# Shaping a nanobody against a bacterial DUF4926 protein

The target is a bacterial DUF4926 domain-containing protein, or possibly one domain of it. Its binding site is mostly loops, mixing hydrophobic and acidic side chains.

Target sequence: MSYPKVYADFHNADLKGRLRLNCVGTMEDLSRLHIKLSDGQPLTLYSEELEVDGVVQYSDEESLWVALIDWDAIREVEEAVTYLHA

Starting nanobody: QVQLQESGGGLVQAGGSLRLSCAASGIIISKKSMAWYRQTPGKQRERIAIILRTGRTLYVDSVKGRFTISRDDAKNTMYLQMNSLIPEDTAVYYCNLPGDPLLDAEQFWGRGTQVTVSS

This is the structural model for those sequences.
């Protein structure tokens, strides 16, 4: 089972290491996928070839949505896959 | 007990270089993601570089090509090489070992080291 993939800027983290879900690319993906954020919602956060699964939480401190992630679970995926024809 | 200790800050002329160190004790950093943040007075602390547990490095645009994050597993120490410094780089620099907030795993911060770039 895969989670919806939503852009996040991996430098756009608060002091607790949670990714802020307020970038333009994030909002575009949420709109395209018809996602309304809610506490506990799982997402896959991506930027270029990097991905990580996270859990949505509302940050009362900053009055915005964030994603809790494990920074040691960030994985590299191929940005483009080209089939070699035999 | 995990401790992070930054060093290598100081006063430098624009165009100069500094190397910051972050020595870790109480934890092995070779398999951990680690980051550098900086903070200017009156602004929120911002992440500027991260080295992932895989060794992959990421930088914000304002430091790309000028700063290099690395680590020396034998010395359990992370570094930030800062070249071509400009006055806008003046800040307190903090090393950070991100936690896992999903598991309530504790994150750790150093106490910071001041970098001052004069024009």
């Amino acid at each position: 089972m895969s989670y919806p993939k939503v852009y996040a800027d991996f430098h756009n983290a608060d002091l607790k290491g949670r990714l802020r879900l307020n970038c333009v690319g994030t909002m575009e993906d949420l709109s395209r996928l018809h996602i309304k954020l809610s506490d506990g919602q799982p997402l896959t956060l991506y930027s270029e070839e990097l991905e990580v699964d996270g859990v949505v939480q509302y940050s009362d401190e900053e009055s915005l949505w964030v994603a809790l992630i494990d920074w040691d679970a960030i994985r590299e995926v191929e940005e483009a896959v080209t089939y070699l024809h035999a | 007990q995990v401790q992070l200790q930054e060093s290598g800050g100081g006063l430098v002329q624009a165009g100069g270089s500094l190397r910051l160190s972050c020595a870790a004790s109480g934890i092995i950093i070779s398999k951990k993601s680690m980051a550098w943040y900086r903070q200017t007075p009156g602004k929120q602390r911002e992440r500027i570089a991260i080295i992932l547990r895989t060794g992959r490095t990421l930088y914000v645009d304002s430091v790309k090509g000028r700063f290099t994050i690395s680590r020396d597993d034998a010395k359990n120490t992370m570094y930030l090489q800062m070249n071509s410094l400009i006055p806008e780089d003046t800040a307190v620099y903090y090393c950070n070992l991100p936690g896992d907030p999903l598991l309530d795993a504790e994150q750790f911060w150093g106490r910071g080291t001041q970098v001052t770039v004069s024009s």

The site includes target Phe10, His11, Leu15, Glu49, Leu50 and a helical stretch carrying Trp71 and Asp72. Numbering runs sequentially along each chain, not by an antibody scheme. All structures and changes in binding here are predictions, not measurements. Each trial is compared with the template, the best design so far.

## CDR1 and its neighbours

Q: What does S33L, in CDR1, do?

A: It is predicted to be strongly deleterious. Binder Ser33 rests against target Trp71 and hydrogen-bonds to that residue's backbone and to Asp72. Leucine is bulkier and lacks the hydroxyl, which may explain why the variant has no reliable binding arrangement.

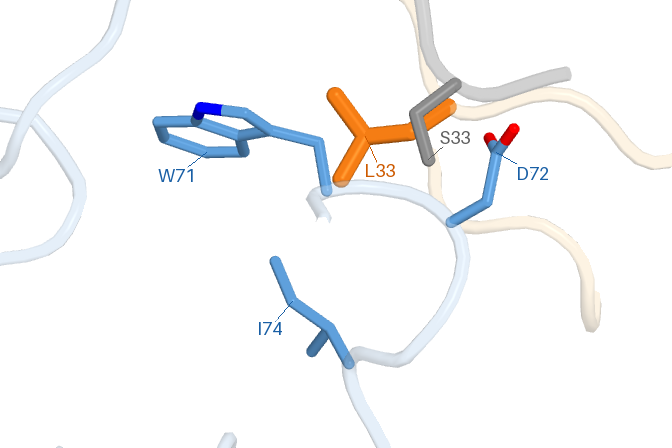
S33L beside target Trp71, Asp72 and Ile74, with the old side chain gray, the new one orange and target residues blue. Dashes in these pictures mark polar contacts in a single prediction; the text goes by what most predictions agree on, which may be fewer bonds.

Q: How does I50W, in CDR2, fare?

A: The variant is a much poorer predicted binder. Binder Ile50 lies against target Trp71, whereas the mutant cannot be placed with confidence. A second large ring probably crowds this spot.

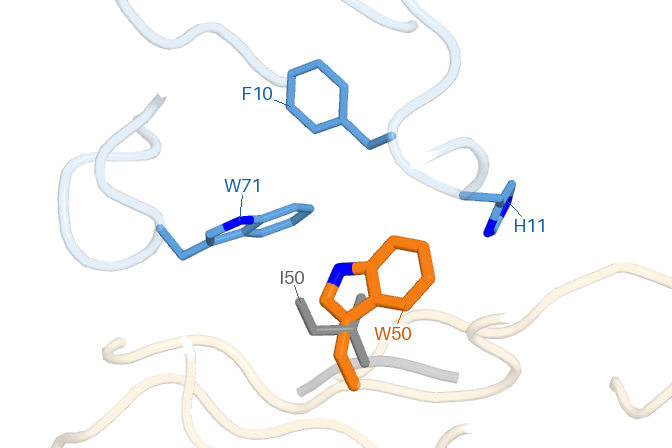
I50W with target Phe10, His11 and Trp71.

Q: What if S33R is combined with L58N in CDR2 and G99W in CDR3?

A: The set is predicted to be damaging, and its placement is uncertain. In the template, Leu58 touches target Phe10 and Leu50, while Gly99 grazes target Ile69 and Trp71. Losing the serine hydroxyl, losing hydrophobic contact or adding bulk could each contribute.

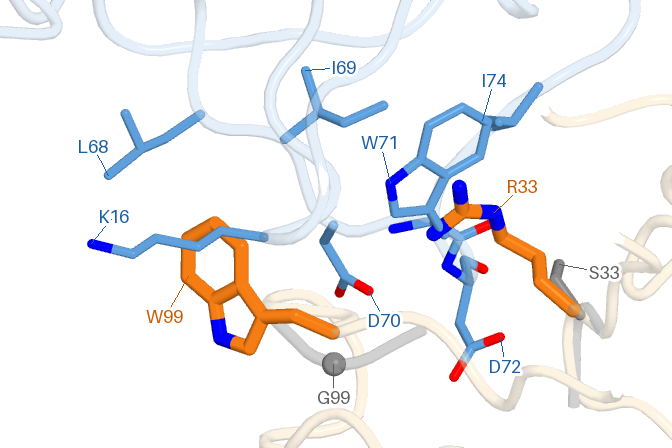
S33R and G99W, overlaid on the template's pose, with target Lys16, Leu68, Ile69, Asp70, Trp71, Asp72 and Ile74.

Q: And S33R alone?

A: This mutation is predicted to be severely damaging, with no dependable pose. Arginine could in principle pair with target Asp72, but seems too long to replace serine's close hydrogen bonds. Why the triple mutant suffers less is unclear.

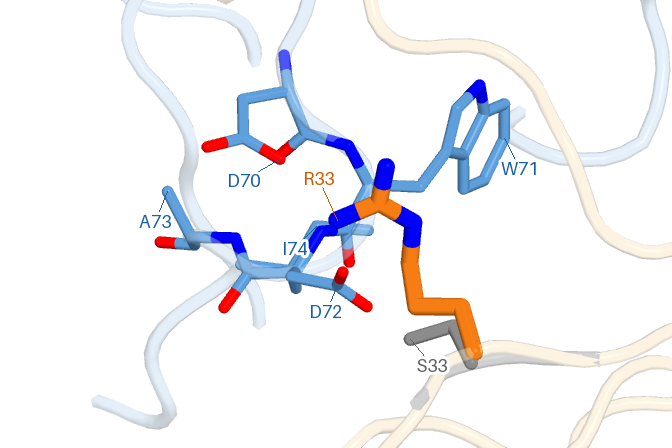
S33R, overlaid on the template's pose, with target Asp70 through Ile74.

Q: What comes of K31N, also in CDR1?

A: It is predicted to be neutral and is not kept. Lysine and asparagine both only brush target Asp72, so little seems to depend on this side chain.

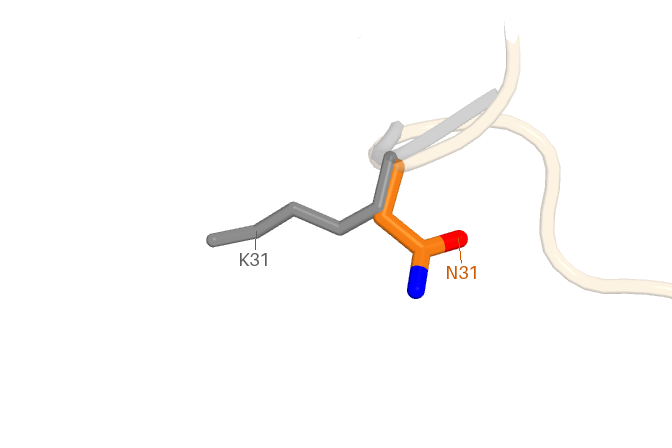
K31N, with no target residue near enough to draw.

## Along CDR2 and CDR3

Q: What happens with R56I, in CDR2?

A: It is predicted to be tolerated, with no clear gain, so the template stays. A salt bridge to target Glu49 gives way to packing against Glu76. Binder Tyr37 gains contact with target Leu15, while binder Leu52 loses target Leu50. These exchanges may roughly cancel.

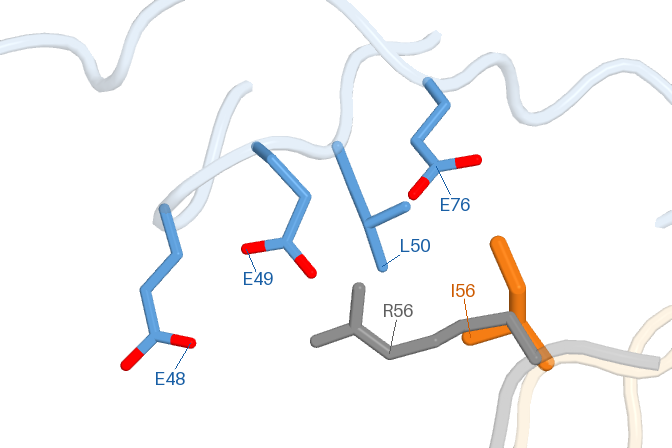
R56I with target Glu48, Glu49, Leu50 and Glu76.

Q: What is the effect of P101T, in CDR3?

A: It is predicted to be beneficial and enters the template. Proline sits against target Leu68 and Ile69. Threonine touches target Gly17 and Leu68, and hydrogen-bonds to the Ile69 backbone through both its side chain and its backbone. Binder Gly99 also gains a backbone bond with target Trp71. The benefit plausibly comes from the hydroxyl and backbone NH that proline lacks.

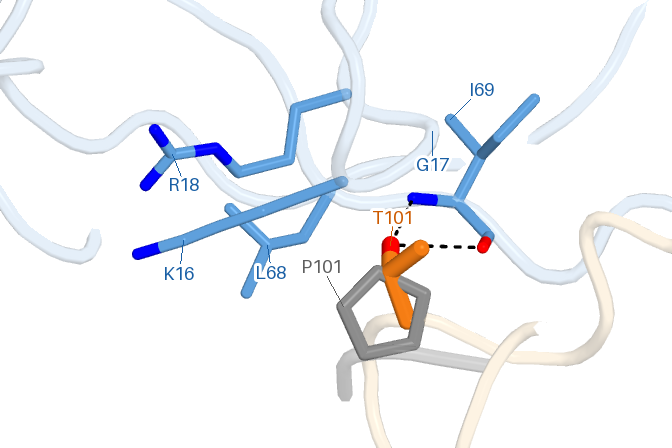
P101T with target Lys16, Gly17, Arg18, Leu68 and Ile69.

Q: How do the CDR3 mutations G99A, D100S and D104S fare together?

A: They give a better predicted binder, which becomes the template. Binder Ala99 keeps the backbone bond to target Trp71. Binder Asp100 sits near the like-charged target Asp70, whereas its serine replacement touches Asp72. Binder position 104 goes from no stable contact to grazing target Leu68.

Relief of charge repulsion is a reasonable explanation, although no mutation is tested alone. The gain comes despite binder Thr101 losing its packing and its backbone-to-backbone bond.

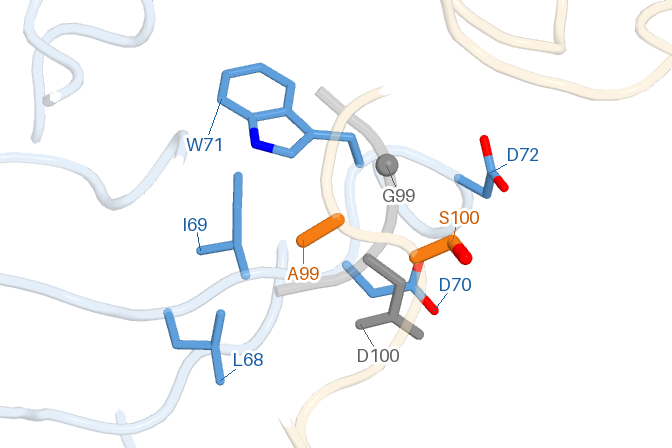
G99A and D100S with target Leu68 through Asp72.

## Across the binding loops

Q: What about K32P and S33T in CDR1, with A99I?

A: The combination is predicted to be highly deleterious. Binder Thr33 preserves serine's contacts, but Pro32 loses the salt bridge to target Asp72, and Ile99 loses the backbone bond to target Trp71. Those losses are likely causes, though contacts also shift around target His11, Leu15 and Lys16.

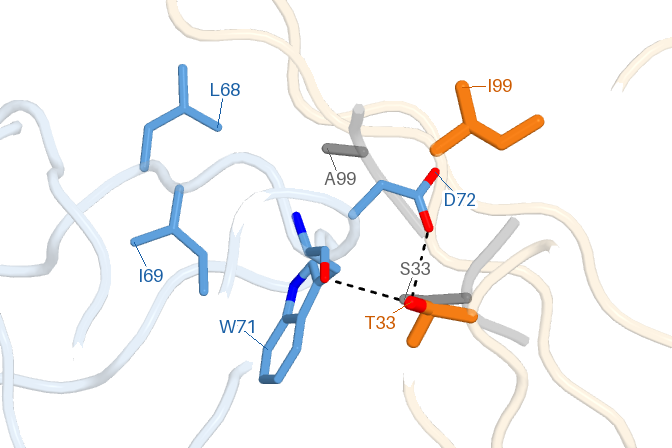
S33T and A99I with target Leu68, Ile69, Trp71 and Asp72.

Q: What follows from S33D, plus S100N and L102K in CDR3?

A: The result is a far poorer predicted binder, with no trustworthy pose. Aspartate would put a negative charge beside target Asp72, which binder Ser100 also touches. Lysine would bring charge where binder Leu102 meets the hydrophobic target Val55 and Ile69. The effects cannot be separated.

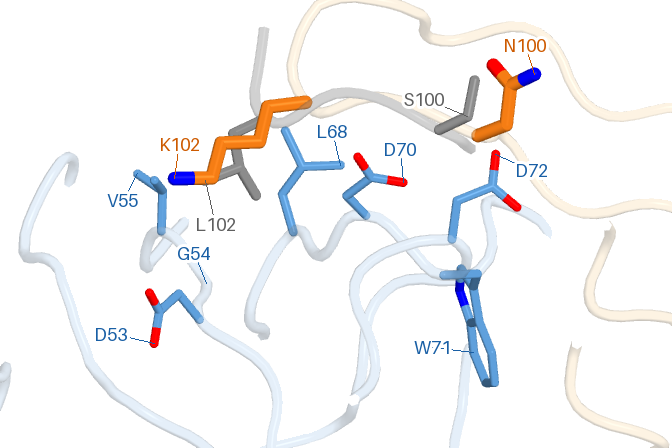
L102K and S100N with target residues including Val55, Leu68, Asp70, Trp71 and Asp72.

Q: How does the template respond to I50V and R56S in CDR2, with Q107L in CDR3?

A: Together they are predicted to be very damaging. Binder Val50 still meets target Trp71, but is smaller. Binder Ser56 exchanges the salt bridge to target Glu49 for a hydrogen bond to Glu76. Binder Leu107 stays against target Lys16 but loses glutamine's bond to the Leu15 backbone. New contacts from binder Tyr37 and Leu52 apparently do not compensate.

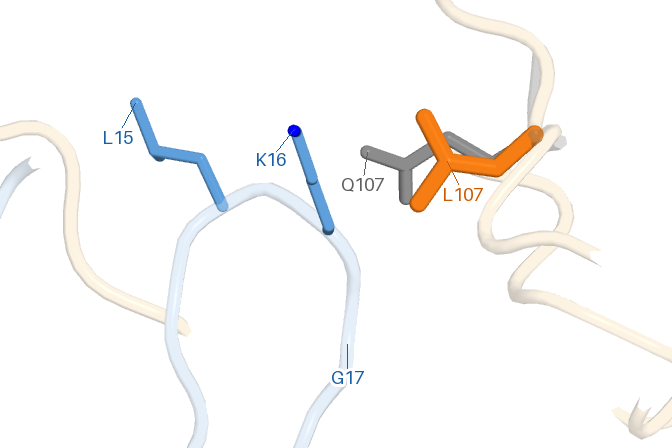
Q107L with target Leu15, Lys16 and Gly17.

Q: What does S33R do now that CDR3 has changed?

A: It is again predicted to be strongly deleterious, and no convincing pose emerges. The revised CDR3 does not appear to replace serine's bonds to target Trp71 and Asp72.

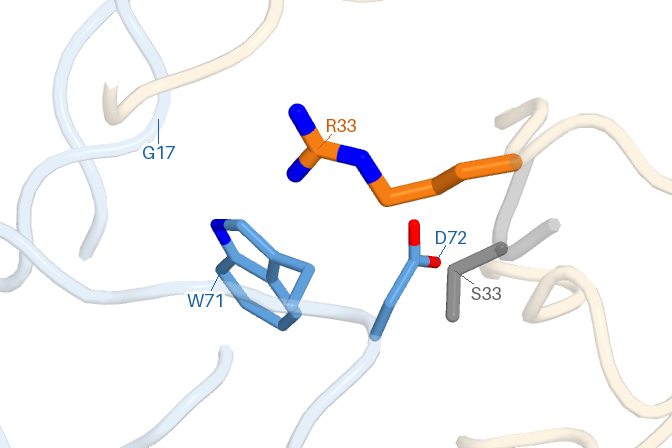
S33R with target Gly17, Trp71 and Asp72.

## The CDR2 and CDR3 contacts

Q: What does R56I do on the current template?

A: Here it is predicted to be advantageous, and it is adopted. Isoleucine again trades the salt bridge with target Glu49 for contact with Glu76, while binder Trp109 regains contact with target Leu15. The contacts do not clearly explain the difference from the earlier neutral result, but the surrounding sequence evidently matters.

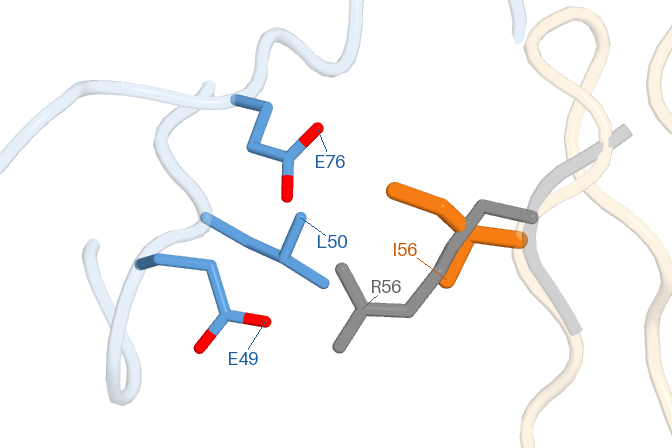
R56I with target Glu49, Leu50 and Glu76.

Q: What if the reversal I56R comes with Y59I in CDR2 and P98L in CDR3?

A: The trio is predicted to be beneficial and is carried forward. Binder Arg56 now forms salt bridges with both target Glu49 and Glu76 and leans on Leu50. Binder Ile59 loses tyrosine's backbone bond to target His11, while Leu98, like proline, lies against target Trp71.

Elsewhere, binder Thr101 gains hydrogen bonds to target Asp70, binder Arg47 leaves target Phe10 and Trp71 for the Asp14 backbone, and binder Leu102 loses target Val55. The gain may reflect this wider resettling, and no single mutation can be credited.

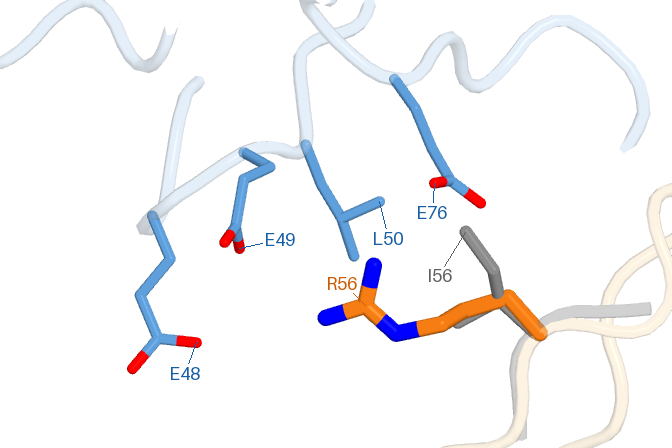
I56R with target Glu48, Glu49, Leu50 and Glu76.

Q: How does R53A in CDR2 fare with S100Y and T101K?

A: This variant is a much poorer predicted binder. Binder Ala53 loses arginine's bond to the target Asp72 backbone, and Lys101 loses threonine's bonds to target Asp70. Binder Tyr100 lies along target Leu68, Ile69 and Asp70 instead of Asp72, and binder Lys32 loses its salt bridge. Extra packing seems a poor substitute for these polar links.

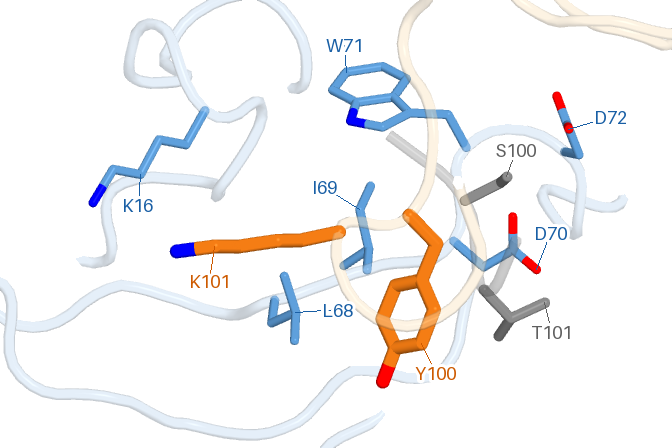
S100Y and T101K with target Lys16 and Leu68 through Asp72.

Q: What results from R53K, I59Y and A99L?

A: They are predicted to be severely damaging. Binder Tyr59 recovers its bond to target His11, but Lys53 and Leu99 lose the bonds to the target backbone at Asp72 and Trp71, respectively. The binder's Lys32 salt bridge and Thr101 bonds to target Asp70 also disappear, suggesting that these contacts depend on one another.

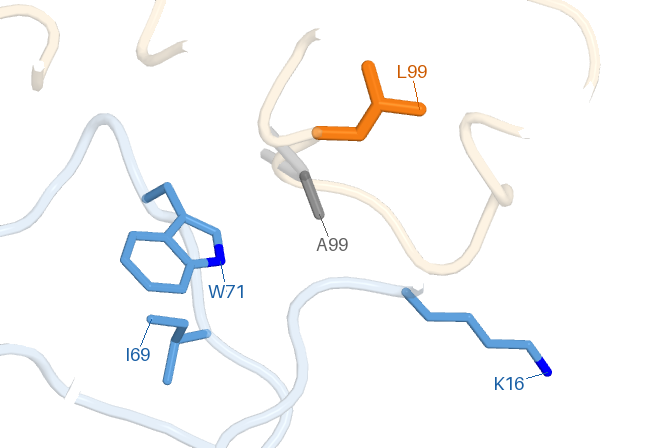
A99L with target Lys16, Ile69 and Trp71.

## The whole interface

The best design carries Y59I, P98L, G99A, D100S, P101T and D104S. It is a far better predicted binder than the starting nanobody, with a confidently modelled interface.

Final sequence: QVQLQESGGGLVQAGGSLRLSCAASGIIISKKSMAWYRQTPGKQRERIAIILRTGRTLIVDSVKGRFTISRDDAKNTMYLQMNSLIPEDTAVYYCNLLASTLLSAEQFWGRGTQVTVSS

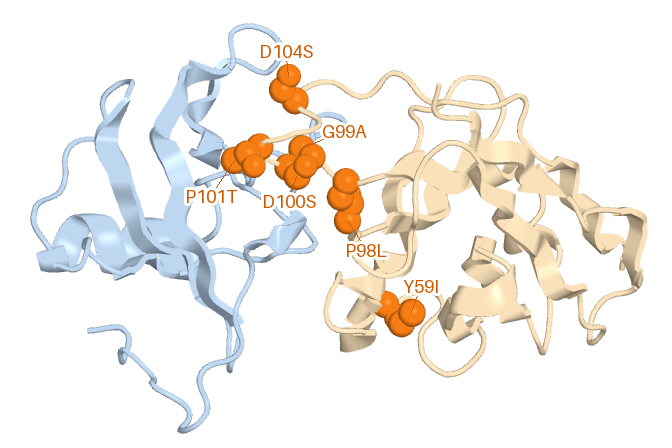
The final complex, with the target pale blue, the binder pale orange and side chains that differ from the start as orange spheres.

The predictions favor a binder that surrounds target Trp71 with aliphatic side chains, here Ile50, Leu52 and Leu98, and satisfies the polar groups nearby. On the binder, that means a small hydroxyl-bearing Ser33, Lys32 and Arg53 facing target Asp72, a small residue at 99, an uncharged Ser100, and Thr101 bonding to target Asp70. Position 56 accepts arginine or isoleucine, depending on context, while framework Tyr37 and Arg45 cover target Leu15.

The predictions most clearly disfavor leucine or arginine at binder position 33 and tryptophan at 50. Combined mutations also argue, less directly, against bulk at 99, negative charge near target Asp70 and Asp72, and giving up hydrogen bonds there for extra packing.